User: The target is an Lrp/AsnC family transcriptional regulator from Thermofilum sp.: MKRYVLAFVLANIRTGMEYDVISEVKKIDGVKEAYITYGAWDAIIRVEVSSLSELDKVVTMIRSIQGVEYTTTLVGV

The starting antibody Fv is: VH: EVQLEQSGAELMKPGASVKISCKATGYTFTHYSIEWIKQRPGHSLEWIGEIAPRAGKTYYNEKVKGKVTFTADASSNTAYMQLSSLTSEDSAVYYCARRFGGIAYWGQGTTLTVSS VL: DIELTQSPATLSVTPGDSVSLSCRASQSVLFALHWYQQKSHESPRLLIKYASERVSGIPSRFSGSGSGTDFTLSINSVETEDFGVYFCQQGFSSTPTFGGGTKLDIK

Predicted structure:
Amino acid sequence: MKRYVLAFVLANIRTGMEYDVISEVKKIDGVKEAYITYGAWDAIIRVEVSSLSELDKVVTMIRSIQGVEYTTTLVGV
Amino acid sequence: EVQLEQSGAELMKPGASVKISCKATGYTFTHYSIEWIKQRPGHSLEWIGEIAPRAGKTYYNEKVKGKVTFTADASSNTAYMQLSSLTSEDSAVYYCARRFGGIAYWGQGTTLTVSS
Amino acid sequence: DIELTQSPATLSVTPGDSVSLSCRASQSVLFALHWYQQKSHESPRLLIKYASERVSGIPSRFSGSGSGTDFTLSINSVETEDFGVYFCQQGFSSTPTFGGGTKLDIK
Repeated sequence: MKRYVLAFVLANIRTGMEYDVISEVKKIDGVKEAYITYGAWDAIIRVEVSSLSELDKVVTMIRSIQGVEYTTTLVGV
Repeated sequence: EVQLEQSGAELMKPGASVKISCKATGYTFTHYSIEWIKQRPGHSLEWIGEIAPRAGKTYYNEKVKGKVTFTADASSNTAYMQLSSLTSEDSAVYYCARRFGGIAYWGQGTTLTVSS
Repeated sequence: DIELTQSPATLSVTPGDSVSLSCRASQSVLFALHWYQQKSHESPRLLIKYASERVSGIPSRFSGSGSGTDFTLSINSVETEDFGVYFCQQGFSSTPTFGGGTKLDIK
């Protein structure tokens, strides 16, 4: 069992907002990496936090960034 | 330093068309959308829409559909907003702007007056 | 569209007073609420982004709080250069919207 909650947040981003979104995402405590991607998803964001409650907070902050249209979270085990 | 410089004030008659320019400097023009915002005297701000210059992708407020057209010229780092079929309701200050989280960088505004 | 209601419409204060400006959204915008100052004959100036993040260069007497539907901009010890109109703006929906503004006047 890990000492941390590891998660990957996949996001779709409105065209033209990719750089702004990635810049804002990287400021969030718990975000370790963020990349623009091609394919079904426009970004992948690696999150490491101490609890599922902290993960919820990070995801809520990501979803608050204008241009983030949809997210899904893959929680590591 | 990010700067947005708009074209000068316009005095127009009803039914005409006008094109307002917004020249961007201090950043990579094709990496960020240009926002357009309307403000009538003594009123709040109204988001008109935006253009992503790289692909020319546009998004319009439903309320201005058919009234407004955005274009962008990446070779001159300039975005344009054209207003058609002008009425007195179009009299306002128009801003171009760029986001950095919120709407962080604003042009100086272009005053449009539509009078008979 | 998400409607933003600002109150009060006008605040008259003396320099040195502390004030709070309210912005209420018609539905949750999470933290996607930004605050702007506009002085007469000027473009708006971004003060606070994402409810509480002060923009670089904005004095520490400005602070923001709230989430969801209720947001507050606080100015601790108003200075003479603070007089003007303050707008909130939501960036959650695909169509950003602004509040009607709160005018901060000298008493």

Where do they meet?

Reply: The heavy chain (HC) mainly covers the target's Arg14–Gly16 loop and helical Met17, Tyr19 and Asp20. The light chain (LC) meets Glu24 and the Thr60–Gln66 stretch. Numbering is sequential along each chain, and residues without HC or LC are the target's. All interfaces here are modelled and their binding effects predicted, not measured.

User: How does HC p.Arg99Lys/LC p.Phe31Pro/LC p.Tyr50Val change affinity?

Reply: It is predicted to lower it sharply. No reliable pose emerges, but the substitutions remove aromatic rings lying against Thr60, Met61, Glu24 and Ile65, and shorten the side chain reaching Met17 and Gln66.

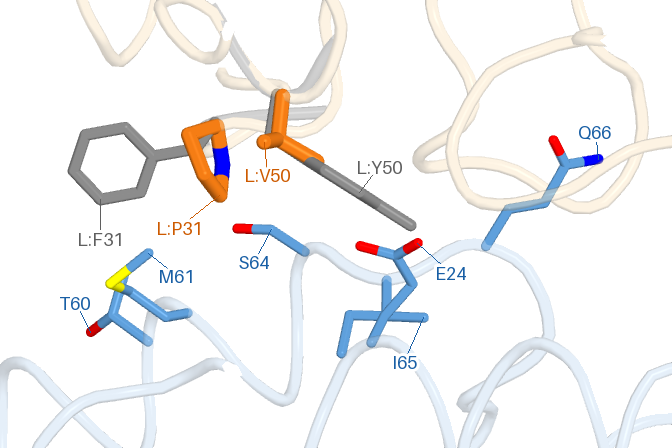
LC p.Tyr50Val/p.Phe31Pro is overlaid on the earlier pose near Glu24 and Thr60, with old side chains gray, new ones orange and target residues blue. These views use one predicted model apiece and draw its polar contacts as dashes; a bond that most other predictions lack is treated as absent in the text.

User: Is the LC p.Leu30Asp/p.Tyr50Trp variant a weaker or stronger partner?

Reply: Much weaker, the prediction suggests, with placement uncertain. Aspartate may forfeit leucine's packing against Thr60 and Arg63, while tryptophan may crowd Glu24 and Ile65.

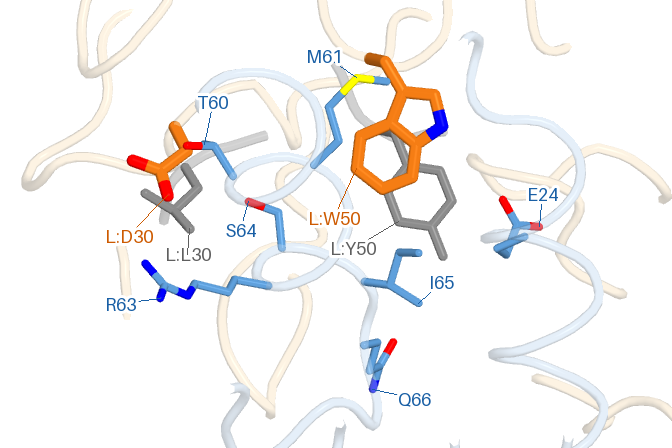
LC p.Tyr50Trp/p.Leu30Asp is shown with Glu24, Thr60, Arg63 and Ile65.

User: True or false: HC p.Ser33Ala/HC p.Gly101Thr/LC p.Phe92Asp would boost affinity.

Reply: False; predicted affinity plunges, and the pose is unresolved. HC Ser33 and LC Phe92 only graze the target, but the HC Gly101 backbone hydrogen-bonds to Asp20, where branched threonine may not fit.

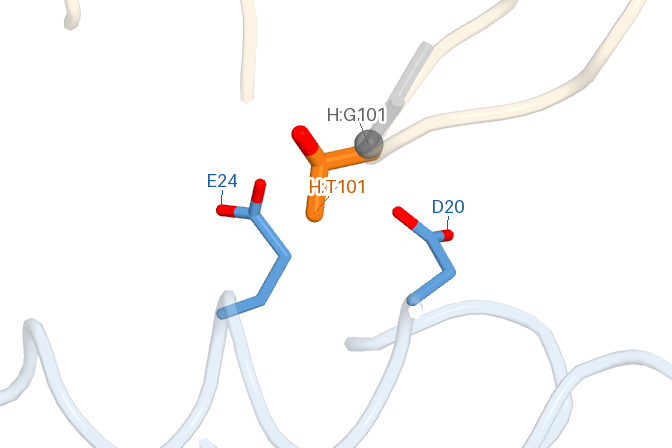
HC p.Gly101Thr is overlaid on the earlier pose near Asp20.

User: Assume LC p.Phe31Trp/p.Ala32Thr were introduced. Is binding predicted to drop?

Reply: No, it's predicted to rise, making this the working design. In CDR-L1, tryptophan keeps phenylalanine's Thr60 contact but loses Met61 and Ser64. Where alanine merely touches Ser64, threonine hydrogen-bonds to its backbone and rests against Gln66. HC Tyr59 and LC Tyr50 also gain bonds to the target backbone, so better hydrogen bonding may explain the improvement.

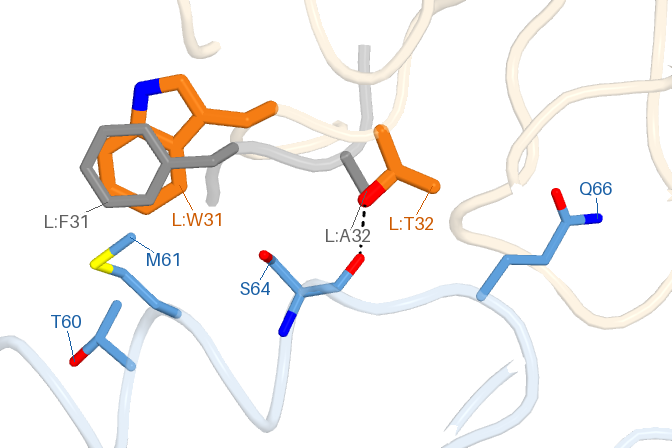
LC p.Phe31Trp/p.Ala32Thr is shown with Thr60, Ser64 and Gln66.

User: How does LC p.Thr32Gln/p.Tyr50Phe change affinity?

Reply: It is expected to lower it greatly. Glutamine keeps the Ser64 bond but loses Gln66 packing. Phenylalanine, lacking tyrosine's hydroxyl, loses the bond to the Gln66 backbone and also leaves Ile65. LC Trp31 slips off Thr60, suggesting the whole patch loosens.

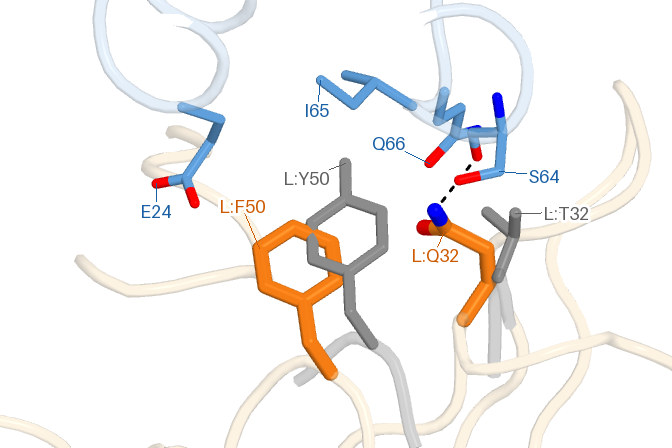
LC p.Tyr50Phe/p.Thr32Gln is shown with Ser64, Ile65 and Gln66.

User: Is HC p.Phe100Lys/p.Gly101Leu a weaker or stronger partner?

Reply: Far weaker, as modelled, without a dependable pose. The phenylalanine only brushes Asp20, Ser23 and Glu24, so leucine disrupting the CDR-H3 backbone bond to Asp20 seems the likelier cause.

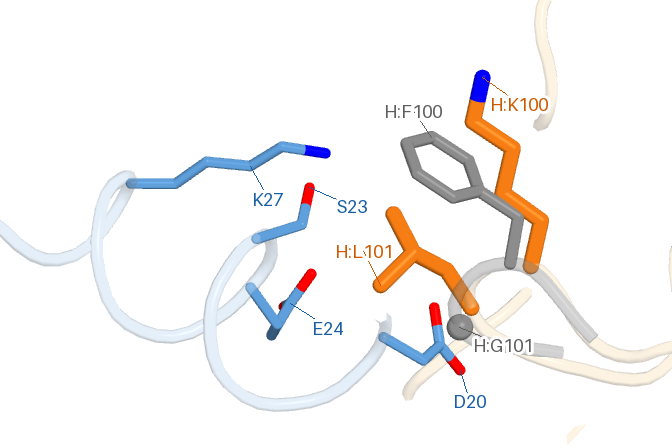
HC p.Gly101Leu/p.Phe100Lys is shown with Asp20, Ser23 and Glu24.

User: True or false: HC p.Tyr59Asp/p.Gly101Asn would boost affinity.

Reply: False; computed affinity falls steeply. The geometry is uncertain, but short aspartate probably cannot both lie against Arg14 and reach the Thr15 backbone as tyrosine does. The glycine beside Asp20 is also replaced again.

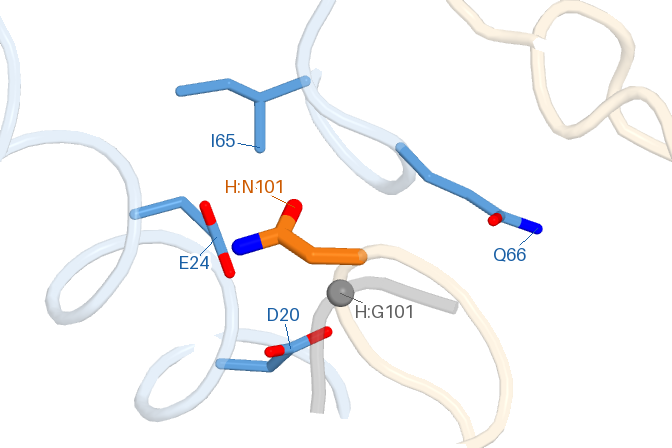
HC p.Gly101Asn is overlaid on the earlier pose near Asp20 and Glu24.

User: Assume HC p.Ala52Tyr/LC p.Trp31Arg/LC p.Tyr50Lys were introduced. Would binding drop?

Reply: Yes, it's predicted to drop heavily, with no trustworthy pose. Tyrosine may crowd Thr15, while flexible cations may poorly replace the rings against Thr60 and Ile65.

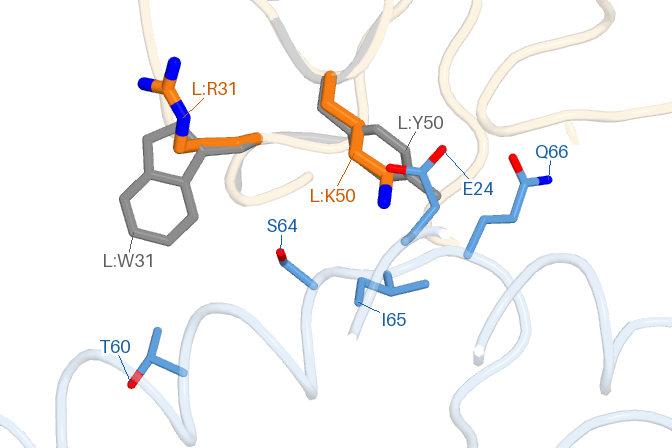
LC p.Tyr50Lys/p.Trp31Arg is overlaid on the earlier pose near Thr60 and Ile65.

User: How does LC p.Leu30Asn/p.His34Leu/p.Ser94Asp change affinity?

Reply: It lowers predicted affinity. LC Asp94 gains a backbone hydrogen bond to Arg14, but LC Asn30 hardly reaches Ser64 and LC Leu34 loses histidine's faint Gln66 contact. LC Thr32 and LC Tyr50 also release Gln66, which may outweigh the gain.

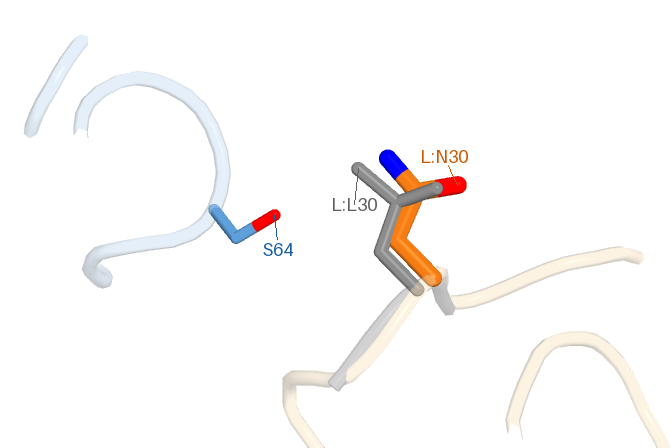
LC p.Leu30Asn is shown with Ser64.

User: Is HC p.Lys57Phe/LC p.His34Asn/LC p.Glu53Asp a weaker or stronger partner?

Reply: Much weaker, by prediction. Lysine's packing against Thr15 and glutamate's salt bridge to Lys27 may suffer, but without a settled pose the cause is unclear.

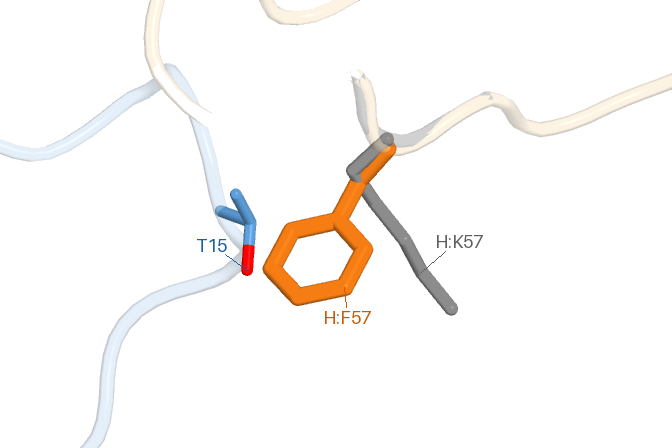
HC p.Lys57Phe is overlaid on the earlier pose near Thr15.

User: True or false: HC p.His31Asn/p.Ser33Ala/p.Gly101Arg would boost affinity.

Reply: False; expected affinity drops sharply, and placement is unreliable. The original residues meet Tyr19, Gly16 and Asp20, respectively. Arginine complements Asp20 in charge, but may lack room where glycine sits.

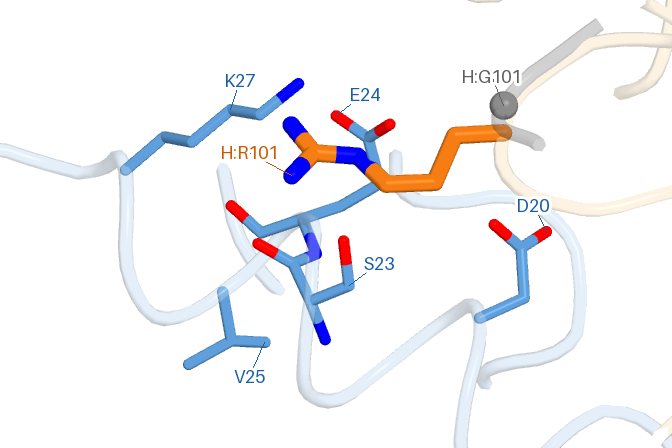
HC p.Gly101Arg is overlaid on the earlier pose near Asp20 and Glu24.

User: Assume HC p.Ser33Arg/p.Tyr59Leu/p.Phe100Ile were introduced. Would binding drop?

Reply: Yes, a large drop is predicted, with no convincing pose. HC Ser33 bonds backbone to backbone with Gly16, probably too close for arginine, and leucine lacks tyrosine's hydroxyl for the Thr15 backbone.

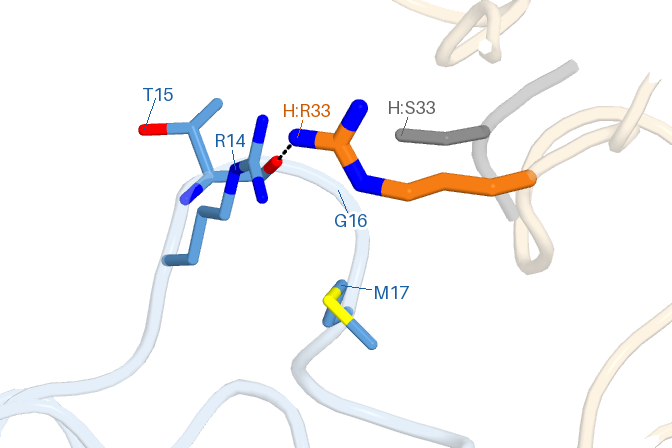
HC p.Ser33Arg is shown with Arg14 through Met17.

User: How does LC p.Trp31Gln/p.Thr32Leu/p.Gly91Asn change affinity?

Reply: It is predicted to lower it greatly. The pose is doubtful, but the ring against Thr60 and the hydroxyl for Ser64 both disappear, while asparagine adds bulk near Gln66.

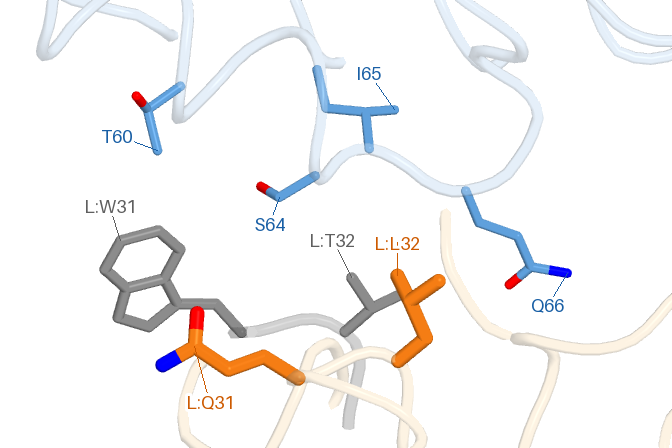
LC p.Thr32Leu/p.Trp31Gln is shown with Thr60, Ser64 and Gln66.

User: Is HC p.Glu35Phe/HC p.Phe100Lys/LC p.Phe92Tyr a weaker or stronger partner?

Reply: Stronger, as modelled, and it becomes the working design. HC Phe35 reaches Met17 where glutamate makes no lasting contact, plausibly a favorable hydrophobic pairing. Packing on Thr15 and Gly16 also grows. HC Lys100 only skims Asp20 and Glu24, though its charge may suit them, and LC Tyr92 stays off the interface. No substitution earns sole credit.

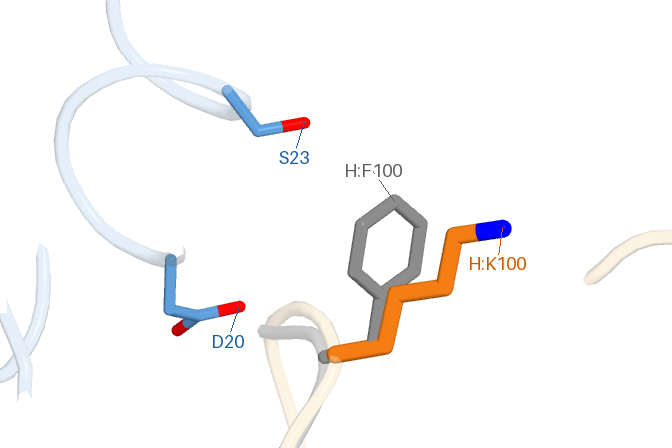
HC p.Phe100Lys is shown with Asp20 and Ser23.

User: True or false: LC p.Val29Ile/p.Thr32Ser would boost affinity.

Reply: False; predicted affinity stays about level, so the working design stands. LC position 29 makes no stable contact either way. Serine keeps the Ser64 bond and shifts its packing from Gln66 to Ser64. Gains at Thr60, Met61 and Arg63 may offset losses at Thr15, Gly16 and Gln66.

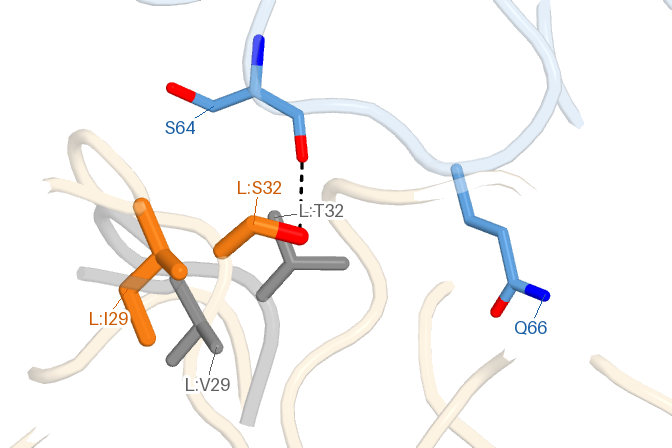
LC p.Thr32Ser/p.Val29Ile is shown with Ser64 and Gln66.

User: Assume HC p.Ala55His/HC p.Arg99Ile/LC p.Thr32Ser were introduced. Would binding drop?

Reply: No, it's predicted to rise, and all three enter the working design. Histidine rests against Thr15, which alanine scarcely reaches. Isoleucine gives up arginine's Asp20 salt bridge and Gln66 contacts but packs against Met17 and Asp20, while HC Phe35 picks up Gln66. Serine retains the Ser64 bond. Its level showing in the previous round hints that the HC substitutions drive the gain.

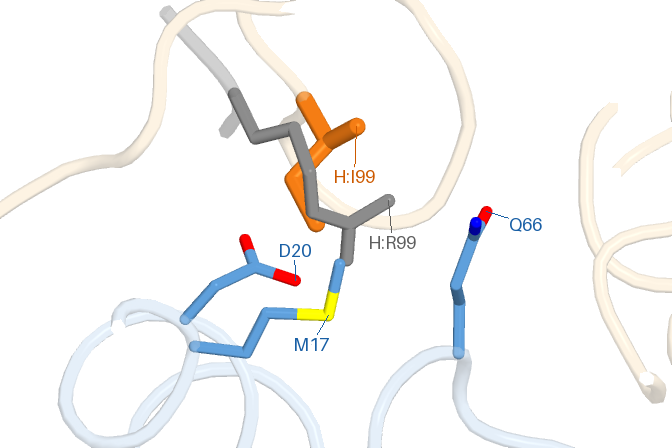
HC p.Arg99Ile is shown with Met17, Asp20 and Gln66.

User: How does HC p.His31Arg/HC p.Lys100Phe/LC p.Ser32Ala change affinity?

Reply: It lowers computed affinity. Arginine preserves the Tyr19 contact, but alanine loses the hydrogen bond to Ser64, and phenylalanine removes a positive charge near Asp20 and Glu24. Either loss could contribute.

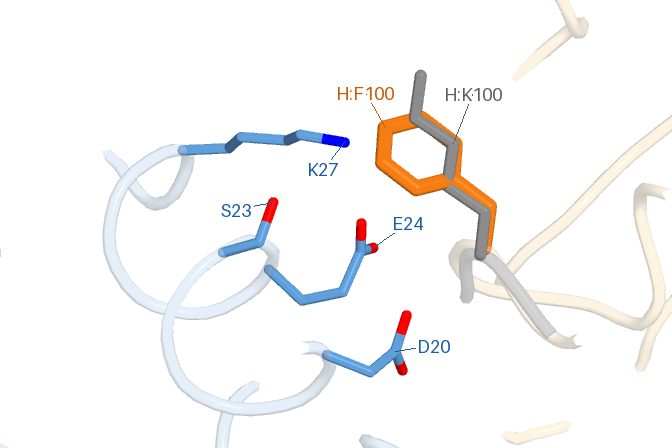
HC p.Lys100Phe is shown with Asp20, Glu24 and Lys27.

User: Is HC p.Gly101Leu/LC p.Leu30Glu/LC p.Ser32Ala a weaker or stronger partner?

Reply: Far weaker, the prediction says, with no clear pose. Leucine may disturb the backbone bond to Asp20, glutamate puts charge into the packing against Thr60 and Arg63, and alanine removes the hydroxyl for Ser64.

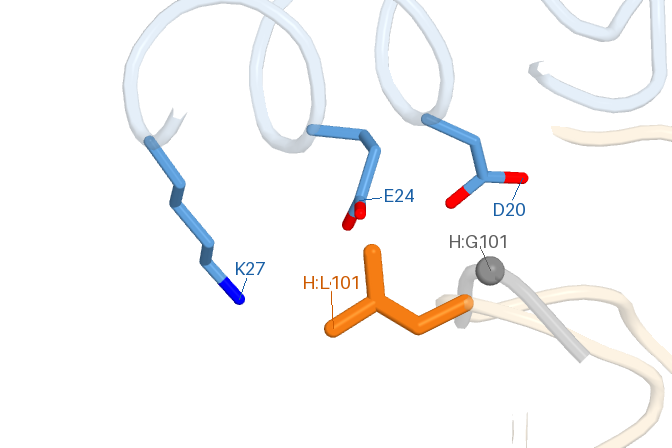
HC p.Gly101Leu is shown with Asp20, Glu24 and Lys27.

User: Which design comes out best?

Reply: The one carrying HC p.Glu35Phe/p.Ala55His/p.Arg99Ile/p.Phe100Lys and LC p.Phe31Trp/p.Ala32Ser/p.Phe92Tyr. It is predicted to bind far better than the start, with a confidently modelled interface: VH: EVQLEQSGAELMKPGASVKISCKATGYTFTHYSIFWIKQRPGHSLEWIGEIAPRHGKTYYNEKVKGKVTFTADASSNTAYMQLSSLTSEDSAVYYCARIKGGIAYWGQGTTLTVSS VL: DIELTQSPATLSVTPGDSVSLSCRASQSVLWSLHWYQQKSHESPRLLIKYASERVSGIPSRFSGSGSGTDFTLSINSVETEDFGVYFCQQGYSSTPTFGGGTKLDIK

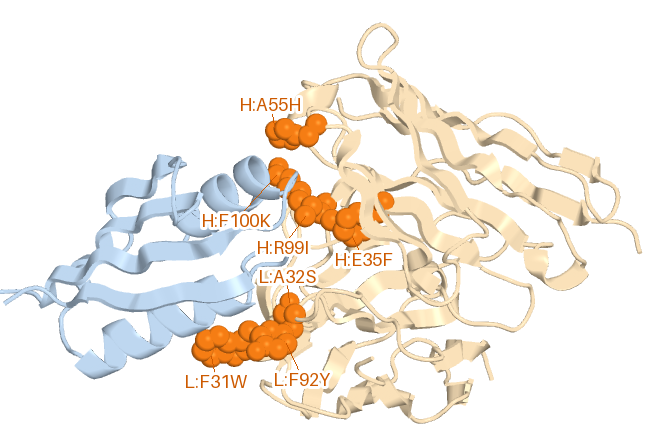
The final complex shows the target pale blue, the binder pale orange and the substituted side chains as orange spheres.

User: What does this target want from a binder?

Reply: The predictions favor hydrophobic packing on Met17 from HC Phe35 and HC Ile99, an aromatic ring at LC position 31 against Thr60, and a small hydroxyl side chain at LC position 32 for the Ser64 backbone. They favor keeping LC Tyr50 beside Glu24 and Ile65, HC Tyr59 across Arg14 and Thr15, and HC Gly101 against Asp20. In the best model, HC His55 adds packing on Thr15, HC Glu50 pairs with Arg14, and HC His31 and HC Tyr32 cover Tyr19.

They argue against adding a side chain at HC position 101, replacing LC Tyr50 even with another aromatic, putting polar or acidic residues at LC position 30, or going larger than threonine at LC position 32. Every round combines substitutions, so these individual preferences remain inferences.